The target is fructose PTS transporter subunit IIA from Bacillota.

Target sequence: MIRKELVFVDEEVDSQSEAIEKLVHQAVQLQVIEDEESFLKAIYRREEEFSTAVGFGVAIPHGMSDTVREAFVGFMKPKHTILWGNEQKEVDLLFMIGVPESRKNVIHLKLISQISKNLMKQEFREKLLACKNNDEAFQYLEKINEDIAKELN

Starting antibody Fv, with heavy and light chains each numbered sequentially: VH: QVQLVQSGAEVKKPGASVKVSCKASGYTFTDSGMHWVRQAPGQGLEWMGYIDLLFDIASYHQNFKDRVTMTRDTSISTAYMELSRLRSDDTAVYYCARPDYEDERVTAMDIWGQGTTVTVSS VL: DIVMSQSPSSLSASVGDRVTITCKSSQSLLSKKYGKNLLAWYQQKPGKSPKLLIYWASDRASGVPDRFSGSGSGTDFTLTISSLQPEDFATYYCQQRVSGVTFGQGTKLEIK

In silico complex, binder last:
């Protein structure tokens, strides 16, 4: 679910759209998403319903689409705080989540929910903000995902 | 038919908590989020927050963020709003309401629950 | 929060009258991304939950009679009932969705 190539630390992006597009483009390159424009539409349609800036400098852009081949999580810590949504909230951590239309897999939804709950924990956010490079963030995220998966057994 | 059915009326004392349920039927529960809105007697509508039912991610209005928790159980298509440390001015009718994600009306609440009256008295 | 101000707070009218309710927002509700004003109107009868009438400032929700119409752009919006019917006795709310959600304070419509 979490891919090393979808983890970006200190990324040079200046806006919400640039951050979203970079993650989506990379997911297409990894063939996790078939069609970039279709998934971008899903992300922005979800953002329209209600902003995905959830507080504490965290945004969780997410979408469900037939163009998603397998559920995925992408991570970005922008180099500089960016403004998110119509409310222009400051964001310094973002997680992108993509899910196939056949999202009846309860295990995947539980994993995604637990990741979201961890983002509300100060210790978790501080660890991610302290990561120096992509590899460090990936290893931390992969370990957390494995620990959560064991507890959901 | 699409509908939202809420739990029954509650009477609480100051300092207690209340958990209101909202059961969805006639559509795929996680295809849209859920808003919670309250209305004190003789007053207007007050938005409390929104929960993404697929990802279990909530956003709360500033006035409630320290006292409200919005959750859901996808196995029974039910959303929950819990308000803690109740005060007499929390006496209100509490509504759940759904945006219509399949229509370009996603910015409006097209289906409302019947409301749950919560009375907080000493 | 975006402040939503409705006018009047209440009004009385007779069956068949044309009535107009206004809603002013403290900032523009126009979404440049979608070319739409993110403004909705709701009807609420005593003891009942609100019912959606208008979305995007001017589009009628399914099943809403033609006598209801919405207009306006930016910060100034109007709900019009072209020929008032007995069942239109209710309180009407506007709602913005640009930044969180805010409702107007409501306009109570009474039939003379």

Every structure and binding outcome here is computed by a predictive model, and none is measured.

Light Val98, in CDR-L3, only grazes target Asn86 and Glu87. After mutating Val98 to Phe, does binding go down? No, predicted binding rises sharply, and this candidate becomes the baseline. Phe98 lies against target Asn86 and makes a backbone hydrogen bond to it. Elsewhere, heavy Tyr101 gains a hydrogen bond to target Glu49, while heavy Ile57 leaves target Ile60. The larger ring probably reaches a loop that valine could scarcely touch.

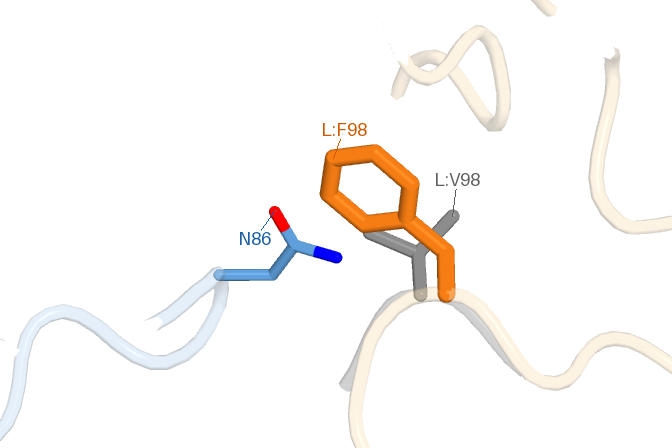
Light Val98 to Phe beside target Asn86, with the old side chain gray, the new one orange and the target blue. Each close-up shows one of several predicted models, with close polar atoms joined by dashes; the text follows the consensus of the predictions, so the two can differ.

Heavy Gly33, in CDR-H1, makes a backbone hydrogen bond to target Glu49. Does Gly33 to Tyr give the target a stronger partner than the baseline? No, a far weaker one is predicted. The model cannot place this candidate reliably, so we can only suspect that the ring has no room.

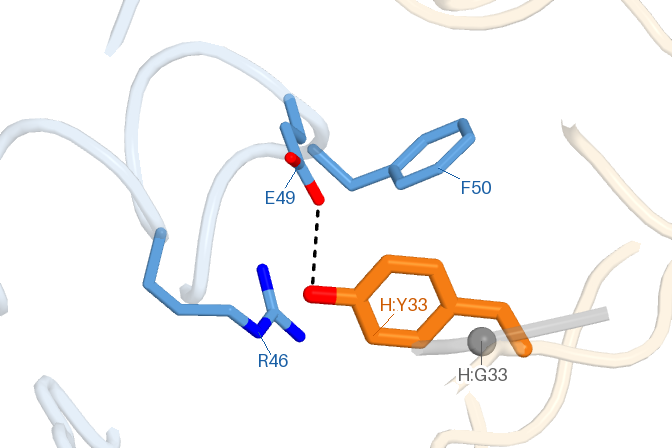
Heavy Gly33 to Tyr, with target Arg46, Glu49 and Phe50.

Heavy Val106, in CDR-H3, rests on target Glu48 and Glu49. Will the target be bound less tightly after Val106 to Asn? Yes, less tightly, the model says. Asparagine finds no lasting contact, and heavy Tyr101 loses its hydrogen bond to target Glu49, though these losses may not be the whole explanation.

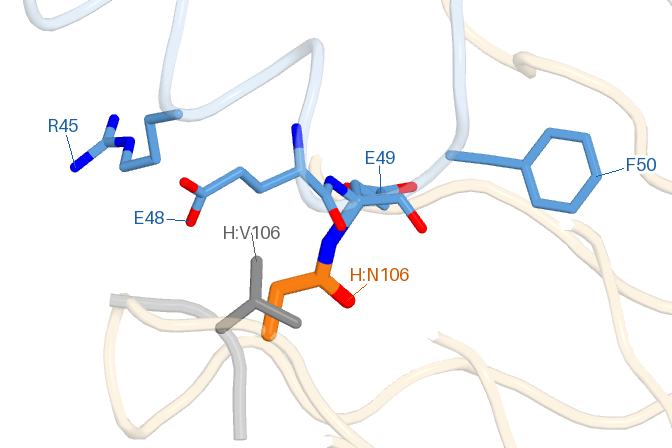
Heavy Val106 to Asn, with target Arg45, Glu48, Glu49 and Phe50.

Heavy Tyr50, in CDR-H2, hydrogen-bonds to target Glu49 and presses against both it and target Phe50. Can we change Tyr50 to Leu without losing binding? No, predicted binding drops steeply. Leucine keeps only target Phe50. Heavy Ile57 shifts from target Val54 to Ile60, and heavy Val106 leaves target Glu48. Tyrosine likely suits this spot because it offers both a broad ring and a hydroxyl that reaches the carboxylate.

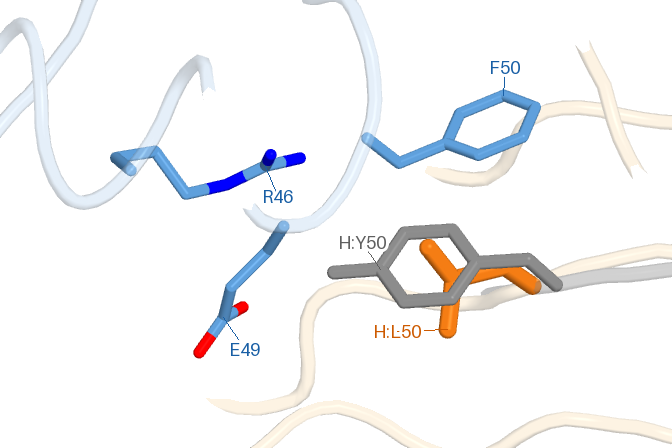
Heavy Tyr50 to Leu, with target Arg46, Glu49 and Phe50.

Light Gly100, in CDR-L3, brushes target Phe50 and Glu87. Does binding go down after Gly100 to Ala? Yes, predicted binding falls. Alanine makes a backbone hydrogen bond to target Glu87, heavy Asp103 gains a salt bridge to target Arg45, and heavy Ile57 meets target Ile60. However, heavy Tyr101 loses its bond to target Glu49. These mixed changes offer no clear explanation.

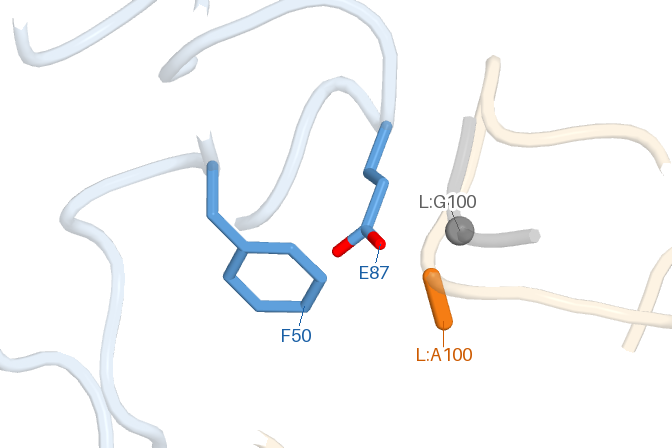
Light Gly100 to Ala, with target Phe50 and Glu87.

Return to heavy Tyr50, bonded to target Glu49 and lying against target Phe50. Does Tyr50 to Asn make a stronger partner? No, the prediction is a much weaker one, with no dependable bound arrangement. Asparagine can form hydrogen bonds, but like leucine it presumably lacks the necessary reach and aromatic surface.

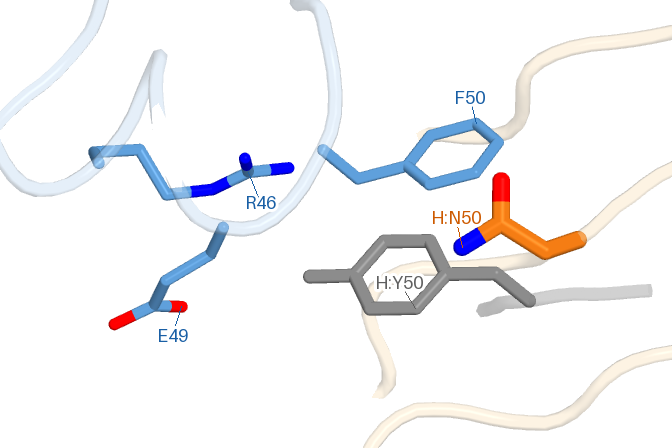
Heavy Tyr50 to Asn, with target Arg46, Glu49 and Phe50.

Light Ser99, in CDR-L3, just reaches target Glu87. Will the target be held less tightly after Ser99 to Thr? Yes, far less tightly in the model. Threonine settles against target Glu87, but the bond from heavy Tyr101 to target Glu49 disappears. Perhaps the branched side chain disturbs the loop's fit, although the contacts hardly explain so large a loss.

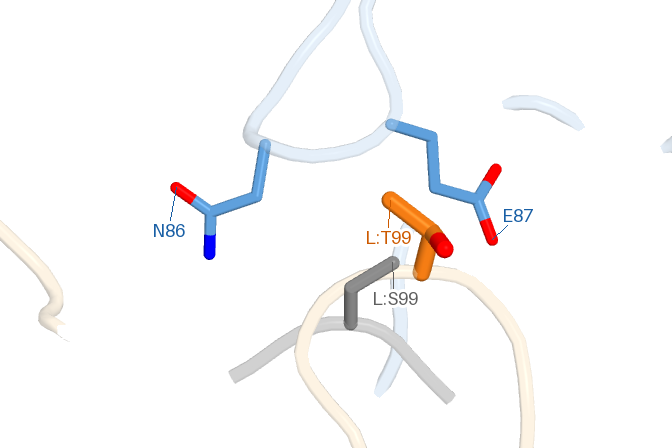
Light Ser99 to Thr, with target Asn86 and Glu87.

Heavy Arg105, in CDR-H3, has only a glancing contact with target Glu48. Can we reverse its charge with Arg105 to Glu and keep binding? Yes, binding is expected to hold steady, and the baseline stays. Glutamate has no stable partner on the target, suggesting that this side chain contributes little.

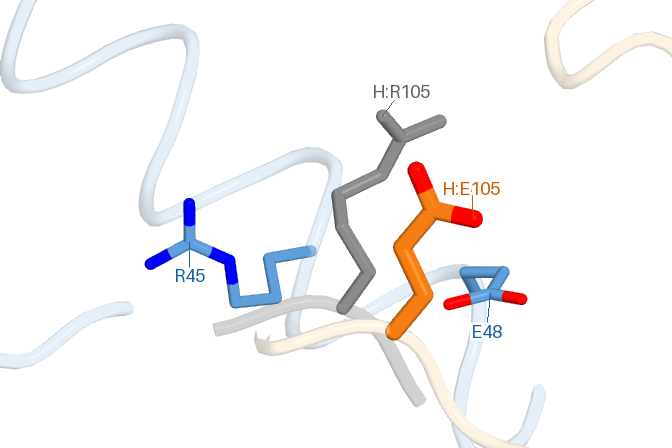
Heavy Arg105 to Glu, with target Arg45 and Glu48.

Consider heavy Val106 again, against target Glu48 and Glu49. Does binding go down after Val106 to Arg? Yes, computed binding declines. Despite its positive charge, arginine holds neither glutamate. Heavy Asp56 gains contact with target Ser113, and heavy Ile57 trades target Val54 for Ile60. Heavy Tyr101 loses its bond to target Glu49, and light Lys33 leaves target Tyr44. Such scattered changes suggest that the antibody settles into a less favorable position.

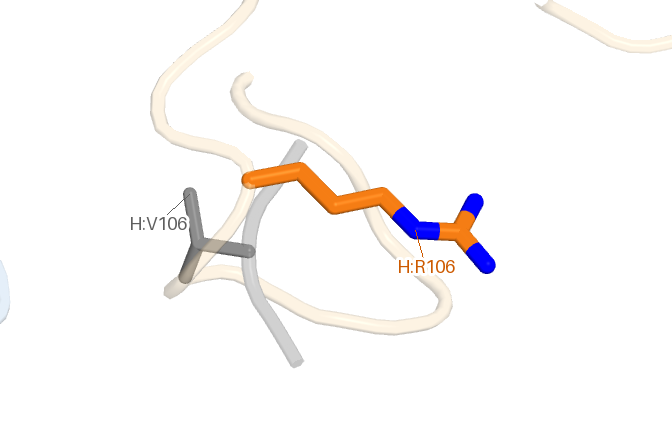
Heavy Val106 to Arg, with the old binder laid onto the new pose and no target residue close enough to draw.

Light Tyr34, in CDR-L1, leans on target Glu48 and hydrogen-bonds to it. Does Tyr34 to Gln give the target a stronger partner? Yes, a stronger one is predicted, and it becomes the baseline. Glutamine stays against target Glu48 without the hydrogen bond, while heavy Thr30 gains one to target Arg103. A slimmer, more flexible side chain may let the antibody seat itself better.

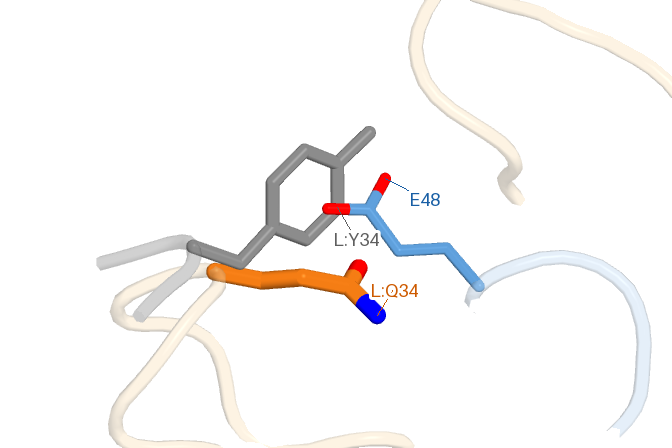
Light Tyr34 to Gln, with target Glu48.

Next door, light Lys33 lies against target Tyr44. Will the target be bound less tightly after Lys33 to Gln? No, about equally tightly by prediction, so the baseline keeps lysine. Glutamine touches the same ring, which suggests that the positive charge is dispensable.

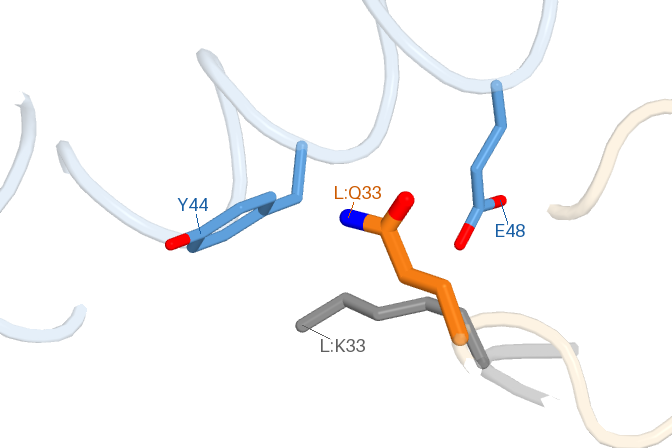
Light Lys33 to Gln, with target Tyr44 and Glu48.

Light Phe98 rests on target Asn86 and makes a backbone hydrogen bond to it. Can we change Phe98 to Ser without sacrificing binding? No, modelled binding falls a long way. Serine only skims target Asn86 and Glu87, as valine did. Light Lys33 gains a hydrogen bond to target Gln16, while heavy Thr30 loses its bond to target Arg103. Both smaller residues fare poorly, pointing to the value of the ring's bulk.

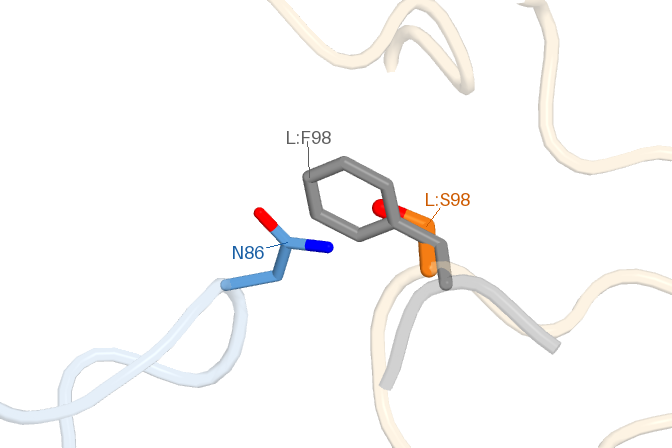
Light Phe98 to Ser, with target Asn86.

Heavy Glu104, in CDR-H3, forms a salt bridge with target Lys41 and a backbone hydrogen bond to target Arg45. Does binding go down after Glu104 to Gln? No, predicted binding stays about level, and the baseline is unchanged. Glutamine merely grazes target Arg45, while heavy His35 comes against target Phe50. The salt bridge may be worth little, or the new contact may offset its loss.

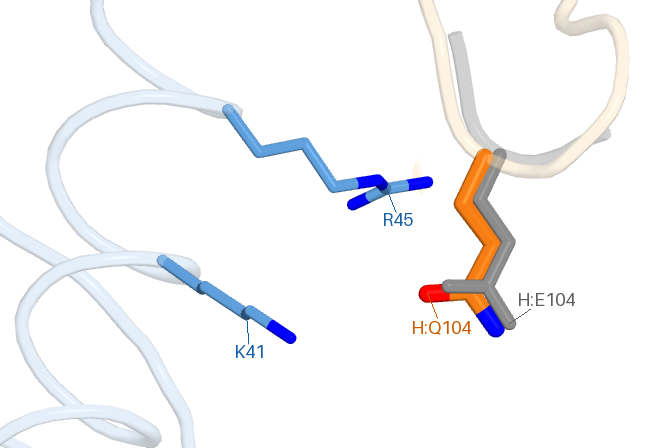
Heavy Glu104 to Gln, with target Lys41 and Arg45.

Recall heavy Gly33 and its backbone hydrogen bond to target Glu49. Does Gly33 to Ala make a stronger partner? No, a far weaker one, according to the model. Alanine loses the bond and scarcely meets target Glu49. Heavy Tyr50 no longer rests on that glutamate, though heavy Glu104 gains packing against target Arg45. Even a methyl group seems too much here.

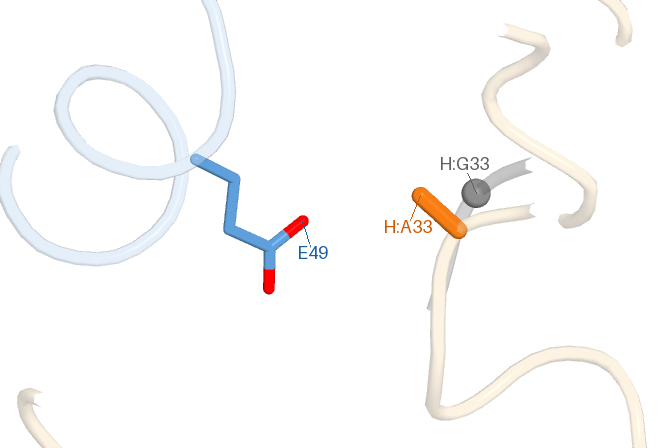
Heavy Gly33 to Ala, with target Glu49.

Heavy Phe55, in CDR-H2, sits among target His62, Ile97, Val99 and Ile112. Will the target be held less tightly after Phe55 to Ile? No, more tightly in the prediction, and this candidate becomes the baseline. Isoleucine keeps target His62 and Ile112, exchanges the other two for Ile60, and adds a backbone hydrogen bond to target Ser116. Heavy His35 meets target Phe50 and heavy Tyr50 bonds to target Arg46, while heavy Thr30 releases target Arg103. A more compact hydrophobic residue may let the loop sit closer.

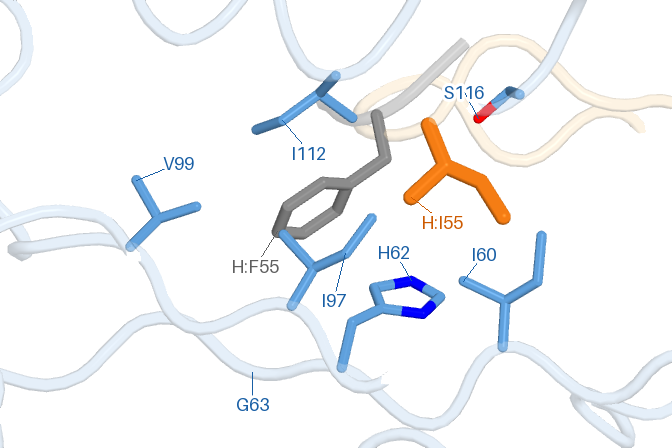
Heavy Phe55 to Ile, with target residues including Ile60, His62, Ile97, Val99, Ile112 and Ser116.

Heavy Val106 still lies against target Glu48 and Glu49. Can we make Val106 to Lys without losing binding? Yes, computed binding holds roughly steady, and valine stays. Lysine makes no persistent contact, and heavy Tyr101 loses its bond to target Glu49. Asparagine and arginine share those losses yet fare worse, on an earlier baseline, so these contacts alone cannot explain the outcomes.

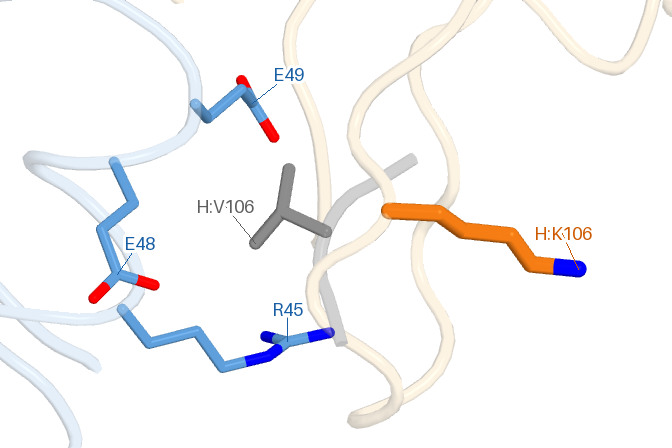
Heavy Val106 to Lys, with target Arg45, Glu48 and Glu49.

The best candidate overall carries light Val98 to Phe, light Tyr34 to Gln and heavy Phe55 to Ile. It is predicted to bind far better than the start, with a confidently modelled interface.

Its sequence: VH: QVQLVQSGAEVKKPGASVKVSCKASGYTFTDSGMHWVRQAPGQGLEWMGYIDLLIDIASYHQNFKDRVTMTRDTSISTAYMELSRLRSDDTAVYYCARPDYEDERVTAMDIWGQGTTVTVSS VL: DIVMSQSPSSLSASVGDRVTITCKSSQSLLSKKQGKNLLAWYQQKPGKSPKLLIYWASDRASGVPDRFSGSGSGTDFTLTISSLQPEDFATYYCQQRFSGVTFGQGTKLEIK

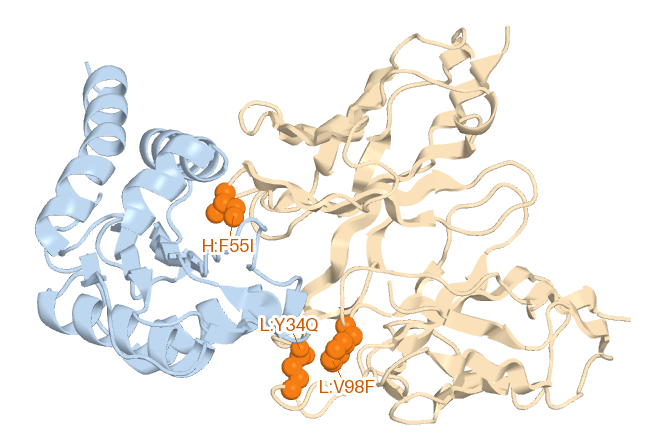
The final complex, with the target pale blue, the binder pale orange and side chains that differ from the start as orange spheres.

So what does this target want? The predictions favor a close fit around target Glu49 and Phe50, with glycine at heavy 33 and tyrosine's ring and hydroxyl at heavy 50. At target Asn86 and Glu87, they favor a large aromatic at light 98, followed by small residues, Ser99 and Gly100. Isoleucine is preferred to phenylalanine at heavy 55, facing target Ile60 and Ile112, and glutamine to tyrosine at light 34, beside target Glu48.

Heavy Asp31, Asp52 and Asp56 form modelled salt bridges with target Arg103, Arg46 and Lys117, respectively, though no mutation tests them. Charge appears to matter little at light 33, heavy 104 and heavy 105. The predictions argue against enlarging heavy Gly33, light Ser99 or light Gly100, shrinking heavy Tyr50 or light Phe98, and placing asparagine or arginine at heavy 106.